Reshaping a nanobody interface with flagellar protein FlbD

The starting design was a nanobody (VHH) modelled against the flagellar protein FlbD from Lichenibacterium. Its three CDR loops and part of its framework lay across a largely hydrophobic surface of strands and adjoining loops. All structures and binding outcomes described here came from computation, and none was measured.

Target sequence: MRFLRLTQANTGVTIHVNMDQVVVIAPNKTGGAVLLTTAVDKDAARIVPVKETPQEVVAMLDAGAKPAG

Starting design: QVQLVESGGGLVQAGASLRLSCAASGSISSDSILLLGWYRQAPGKQRELVAAIAGRGDKSNYADSVKGRFTISRDRAKNMVYLQMNSLKPEDTAVYYCNFIIWRGGEPQESWGQGTQVTVSS

Here is the predicted structure of the unmutated complex.
Amino acid sequence: MRFLRLTQANTGVTIHVNMDQVVVIAPNKTGGAVLLTTAVDKDAARIVPVKETPQEVVAMLDAGAKPAG
Amino acid sequence: QVQLVESGGGLVQAGASLRLSCAASGSISSDSILLLGWYRQAPGKQRELVAAIAGRGDKSNYADSVKGRFTISRDRAKNMVYLQMNSLKPEDTAVYYCNFIIWRGGEPQESWGQGTQVTVSS
Repeated sequence: MRFLRLTQANTGVTIHVNMDQVVVIAPNKTGGAVLLTTAVDKDAARIVPVKETPQEVVAMLDAGAKPAG
Repeated sequence: QVQLVESGGGLVQAGASLRLSCAASGSISSDSILLLGWYRQAPGKQRELVAAIAGRGDKSNYADSVKGRFTISRDRAKNMVYLQMNSLKPEDTAVYYCNFIIWRGGEPQESWGQGTQVTVSS
């Protein structure tokens, strides 16, 4: 289970997103990215706009997926 | 314009099974449907997400209350989503709504059905 610390687009609040549940990472029209998730928890959002760009999100995932070094 | 129509609801006894179907109509590519789900709303309660499935059909997730009993699936060729509901309990009584998230105009757009009633008697 991999969580990324991302920045919610509208509030600037740090959120933790379970990247195992993310099925789409797309550019947001206003900058940053939009994540679509299969999250079903009561308070979980399925459309998650963040300030990080798709390239930044993918880079964060790649860093977490690689062995140290 | 995407229109969603649910079917398959009804009145059943506890322990029975039902299969809900949701069809998308209108001019839409199956590749543009990115996320599909089933919600339910019981009287006096908030609408809750019951199950979700990726448009590709490779990832799904379920609310804890239905895990092991409900199965979401998708027919990409027909732009349909299904919910197989086994071992139904009275607490599953609710109006069930399907939801598609469609990528259109560079942004995600939600489409909702009108709902189908499921009633489970003890």

Residues are numbered sequentially along each chain, not by an antibody scheme, and all substitutions are in the binder. In CDR1, Leu34 rested on the target's Val24 and Leu36, and Leu35 on its Thr37 and Arg46. In CDR2, Lys59 and Asn61 hydrogen-bonded to the target backbone. CDR3 placed Ile101 and Pro108 around target Ile47, while its Asn99 joined framework Tyr39 in hydrogen bonding to target Arg46. Each new design was built on the best design so far and compared with it.

1. L34Y with I101N was predicted to weaken binding greatly, and no reliable pose emerged. Binder Ile101 had covered target Leu36, Arg46 and Ile47, a patch that polar asparagine probably suited poorly. Its effect could not be separated from that of the new tyrosine.

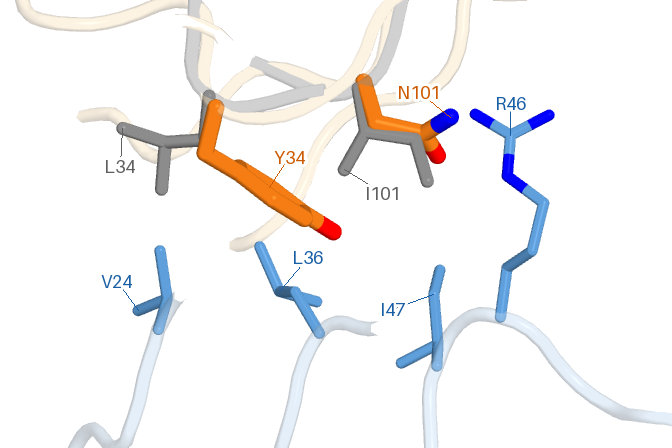
L34Y and I101N on the earlier pose, with old side chains gray, new ones orange, and target Val24, Leu36, Arg46 and Ile47 blue. These views use one predicted model apiece and draw its polar contacts as dashes; the text follows the consensus of the predictions, so the two can differ.

2. The design carrying L34W and E110L underperformed badly in silico. Binder Leu34 had touched target Val24 and Leu36, and binder Glu110 had leaned on target Ile47. Tryptophan's bulk or the lost charge may have mattered, but there was no dependable pose to distinguish them.

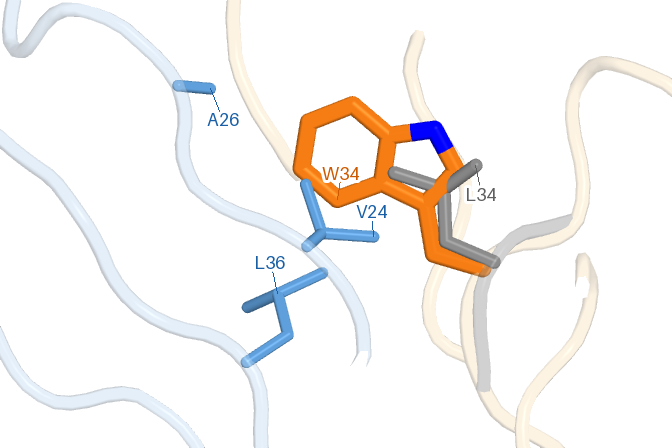
L34W on the earlier pose, beside target Val24, Ala26 and Leu36.

3. With A54M and N99Q, the modelled interface deteriorated sharply. Both substitutions lengthened side chains already in contact: Ala54 with the target's Val23, and Asn99 with its Arg46. Crowding or a misplaced hydrogen bond might explain why the binder found no clear seat.

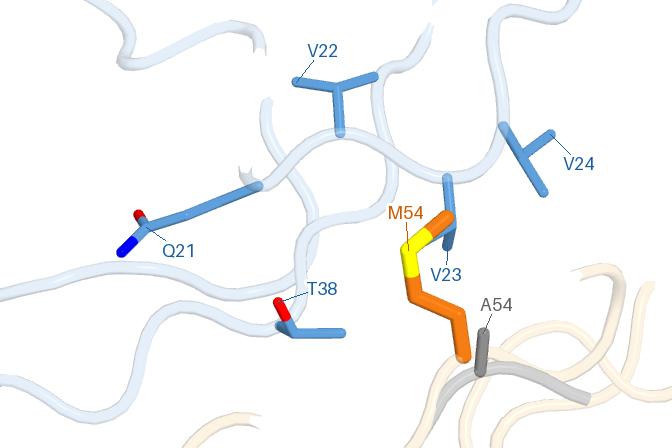
A54M on the earlier pose, near target Val23 and Thr38.

4. Pairing A54M with E110M was predicted to weaken binding severely and left the pose uncertain. This second setback with Met54 suggested limited room beside target Val23, although the loss of binder Glu110 could also have been responsible.

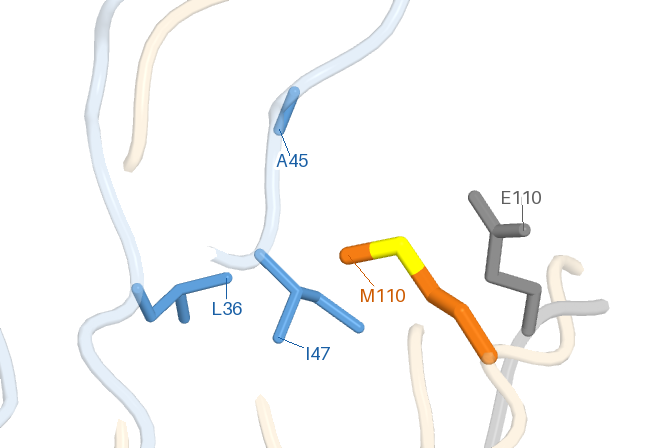
E110M beside target Leu36, Ala45 and Ile47.

5. A52F and I101R together underperformed by a wide margin in silico, with no trustworthy placement. A large ring replaced the methyl group that had met target Thr38. Arginine at binder position 101 would also have brought positive charge near target Arg46, plausibly causing repulsion.

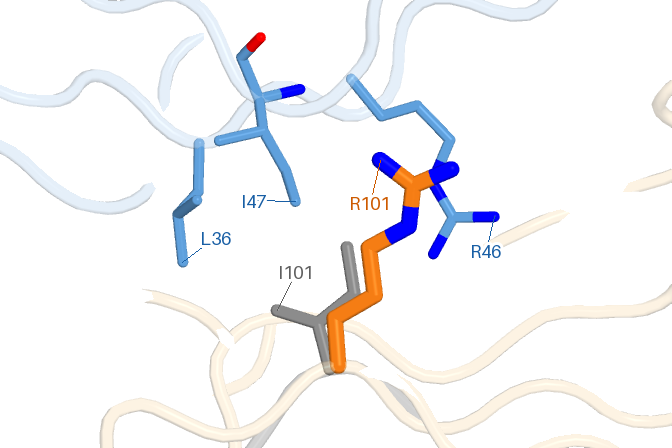
I101R on the earlier pose, facing target Leu36, Arg46 and Ile47.

6. N61M with R104A was predicted to strengthen binding greatly, and both were carried forward. Binder Asn61 had contacted target Val40 and hydrogen-bonded to the backbone of target Thr38. Methionine gave up that bond and lay against target Gln21, Val23 and Thr38. The binder shifted, bringing its Leu35 onto target Val23, its Tyr39 onto target Val40 and its Leu49 onto target Thr38, while its Leu34 left target Val24. A flexible nonpolar chain plausibly suited the surface around target Val23. Binder position 104 made no lasting contact before or after, but a contribution from it could not be excluded.

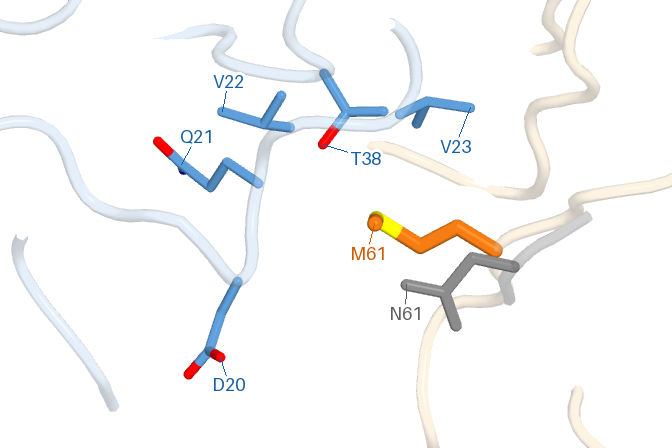
N61M with the old binder laid onto the new pose, near target Gln21, Val23 and Thr38.

7. After L34V and L35E, the modelled interface deteriorated severely, and no pose could be trusted. Both leucines had touched target Leu36, and binder Leu35 also covered target Val23. Shortening one and charging the other probably undermined this hydrophobic contact.

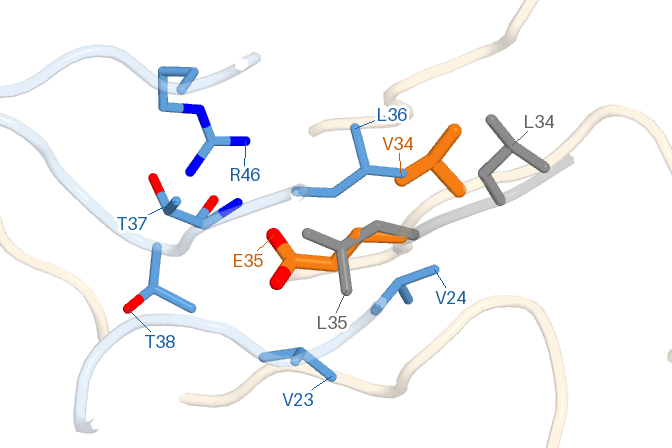
L35E and L34V on the earlier pose, near target Val23, Val24 and Leu36.

8. The K59I and Q109W design fell far short in silico. Binder Lys59 had lain along target Val23 and hydrogen-bonded to the backbone of target Val22, which an isoleucine side chain cannot do. Binder Gln109 had only grazed target Ile47. Without a credible new pose, the cause remained open.

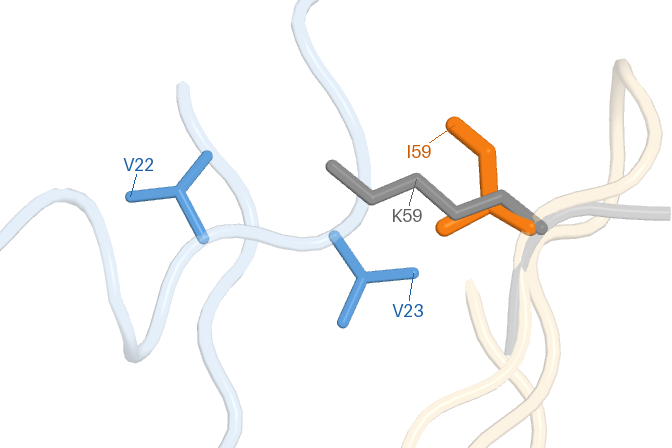
K59I on the earlier pose, beside target Val22 and Val23.

9. I53A plus M61D was predicted to weaken binding substantially. Binder Asp61 left methionine's site on target Gln21, Val23 and Thr38 and hydrogen-bonded to the backbone of target Val40. The pose moved, and binder Lys59 lost its bond to the target backbone, while position 53 remained marginal. The new polar contact apparently did not repay the lost packing.

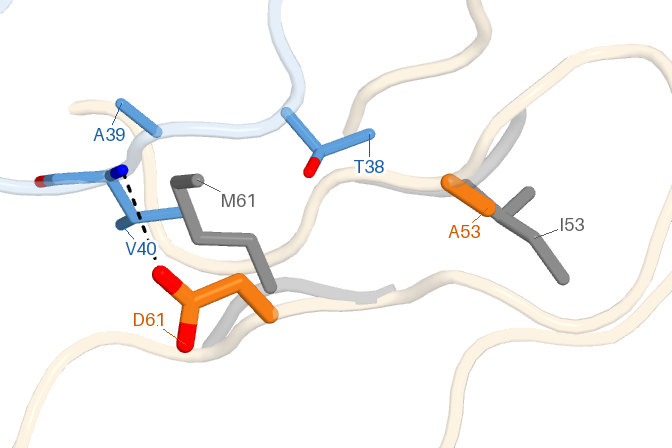
M61D and I53A with the old binder laid onto the new pose, near target Thr38, Ala39 and Val40.

10. With G106E and P108F, the modelled interface improved, and this became the best design so far. Binder Phe108 kept proline's partners, target Val34 and Ile47, perhaps covering them more fully with its ring. Binder Gly106 had brushed target Lys29, whereas the glutamate made no persistent contact here. Elsewhere, binder Leu35 gained target Thr37 and binder Ile101 gained target Arg46. Neither substitution was tested alone.

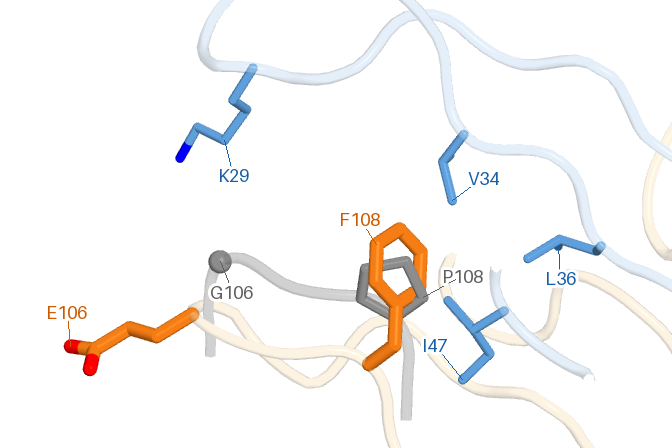
P108F and G106E near target Lys29, Val34, Leu36 and Ile47.

11. M61N combined with I101Y underperformed heavily in silico and gave no convincing pose. The reversion removed methionine from target Asp20, Gln21 and Val23, while tyrosine may have been too bulky for isoleucine's place against target Leu36, Arg46 and Ile47.

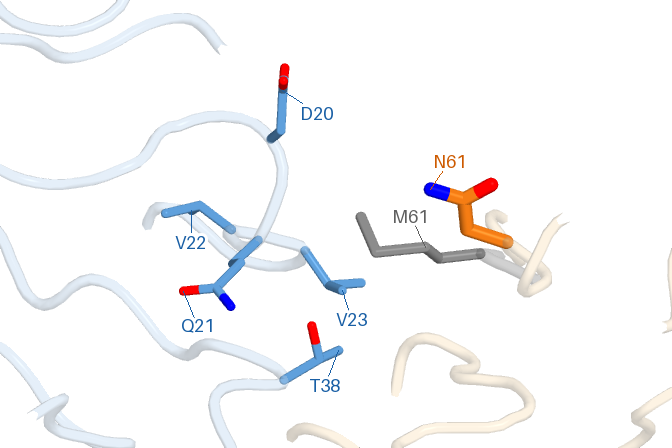
M61N on the earlier pose, near target Asp20, Gln21 and Val23.

12. G105T and F108Y left predicted binding about the same and were not kept. Binder Tyr108 retained target Val34 and Ile47, reached target Leu36 and hydrogen-bonded to the backbone of target Pro27. Binder Thr105 had no stable partner, though neighbouring Glu106 formed a salt bridge with target Lys29. The added contacts did not explain the level result.

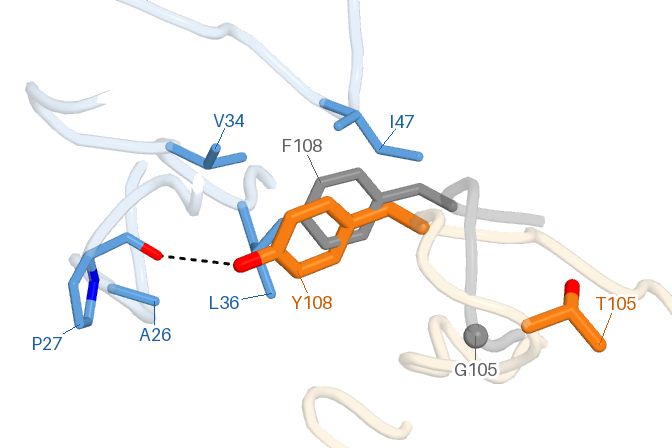
F108Y and G105T with target Pro27, Val34, Leu36 and Ile47.

13. The design with L34Y and G105D outperformed the best design so far in silico and replaced it. Binder Tyr34 rested on target Leu36 as leucine had, and binder Phe108 now reached that residue too. Binder Asp105 lacked a steady contact where glycine had skimmed target Lys29, so the source of the gain was unclear. Tyrosine was evidently acceptable here, which cast suspicion on I101N in the first design, although the pose had since changed.

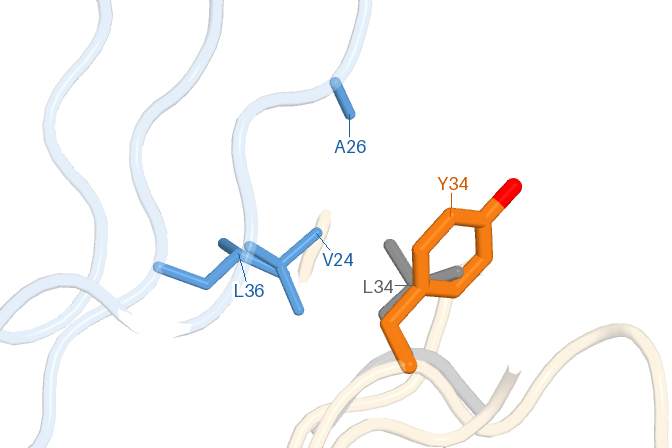
L34Y beside target Val24, Ala26 and Leu36.

14. N99E with F108L was predicted to weaken binding. Binder Glu99 turned a hydrogen bond with target Arg46 into a salt bridge, but binder Leu108 no longer reached target Leu36, and binder Leu35 lost target Thr37. Reduced packing, or the cost of burying a charge, may have outweighed the ion pair.

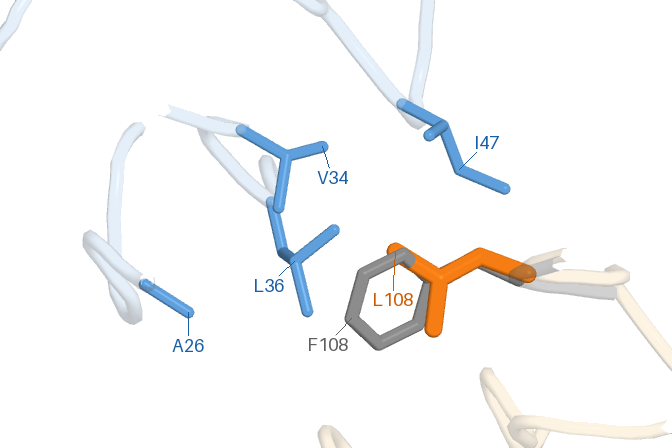
F108L among target Ala26, Val34, Leu36 and Ile47.

15. With E106Y and Q109M, the modelled interface deteriorated greatly. In the best design so far, binder Glu106 formed a salt bridge with target Lys29, whereas tyrosine merely lay against that lysine. Binder position 109 hardly met target Ile47 in either form, making the lost charge pair the likelier cause.

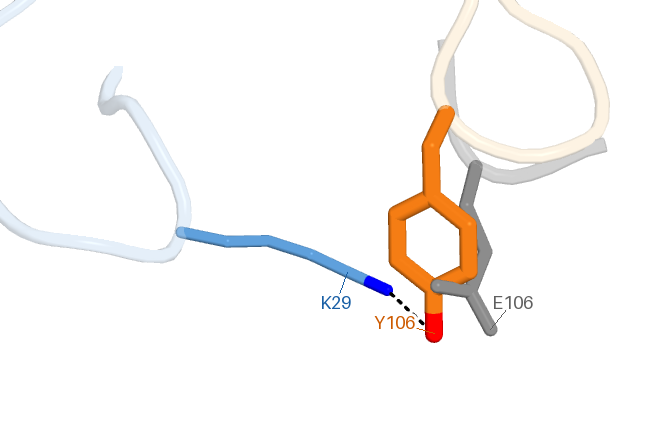
E106Y next to target Lys29.

16. L35F and N99G underperformed severely in silico, leaving the binder without a reliable placement. Binder Leu35 had fitted against target Val23, Leu36 and Thr37, where a rigid ring might have been crowded. Glycine also removed the side chain that had hydrogen-bonded to target Arg46.

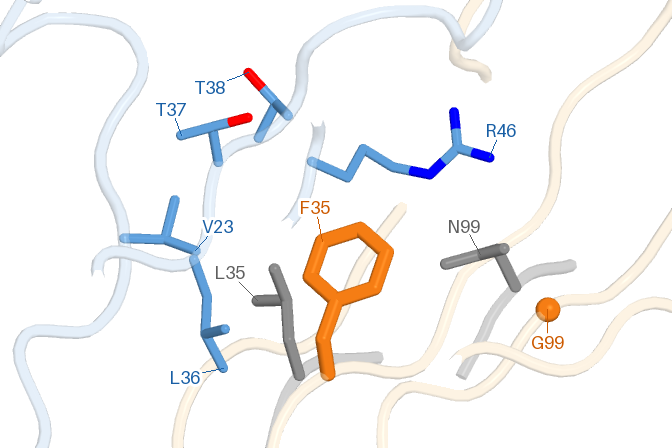
L35F and N99G on the earlier pose, near target Val23, Leu36, Thr37 and Arg46.

17. L35G with E110L was predicted to weaken binding drastically, and the pose was again unresolved. Glycine stripped away the side chain covering target Val23, Leu36 and Thr37. Leucine could not maintain the salt bridge that binder Glu110 by then made with target Arg46. Either loss might have sufficed.

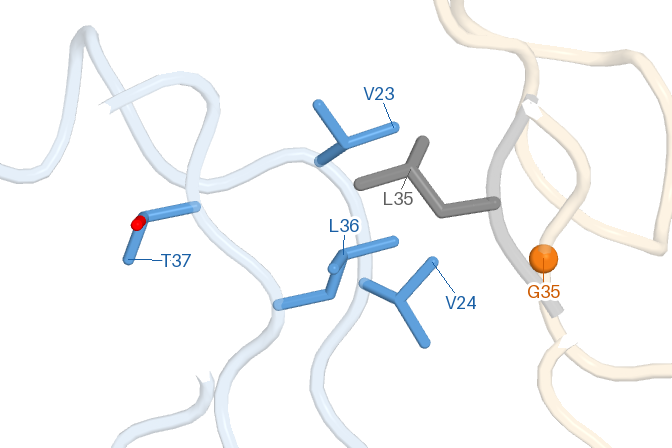
L35G on the earlier pose, near target Val23, Val24, Leu36 and Thr37.

The best design overall was design 13, which carried L34Y, N61M, R104A, G105D, G106E and P108F. It far outperformed the starting design in silico, and its interface was modelled with confidence.

Final design: QVQLVESGGGLVQAGASLRLSCAASGSISSDSIYLLGWYRQAPGKQRELVAAIAGRGDKSMYADSVKGRFTISRDRAKNMVYLQMNSLKPEDTAVYYCNFIIWADEEFQESWGQGTQVTVSS

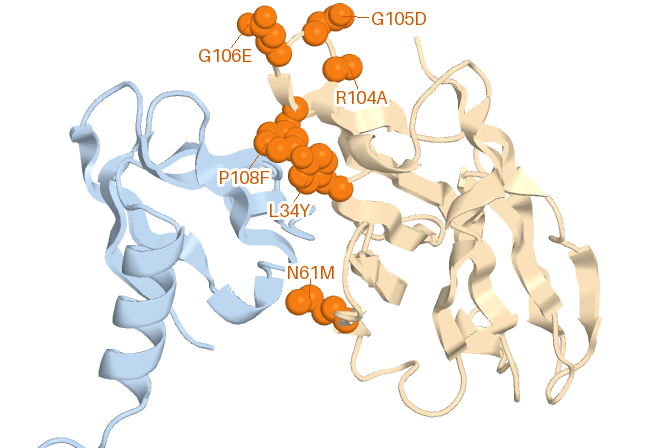
The final complex, with the target pale blue, the binder pale orange and the side chains that differ from the start as orange spheres.

Against FlbD, the predictions favored hydrophobic cover for the strands, supported by specific polar partners. On the binder, that meant Leu35 and Met61 over target Val23, Ile101 and an aromatic residue at 108 over target Leu36 and Ile47, and tyrosine or leucine at 34. Framework Tyr39 and Leu49 covered target Thr38. The favored polar arrangement had binder Tyr39, Asn99 and Glu110 around target Arg46, binder Glu106 paired with target Lys29, and binder Lys59 reaching the backbone of target Val22.

Because substitutions came in pairs, these individual preferences remain inferences. The predictions disfavored designs that put charge at binder positions 35, 61 or 101, enlarged Ala52 or Ala54, or replaced Leu35, Ile101 or the polar partners at 59, 99, 106 and 110.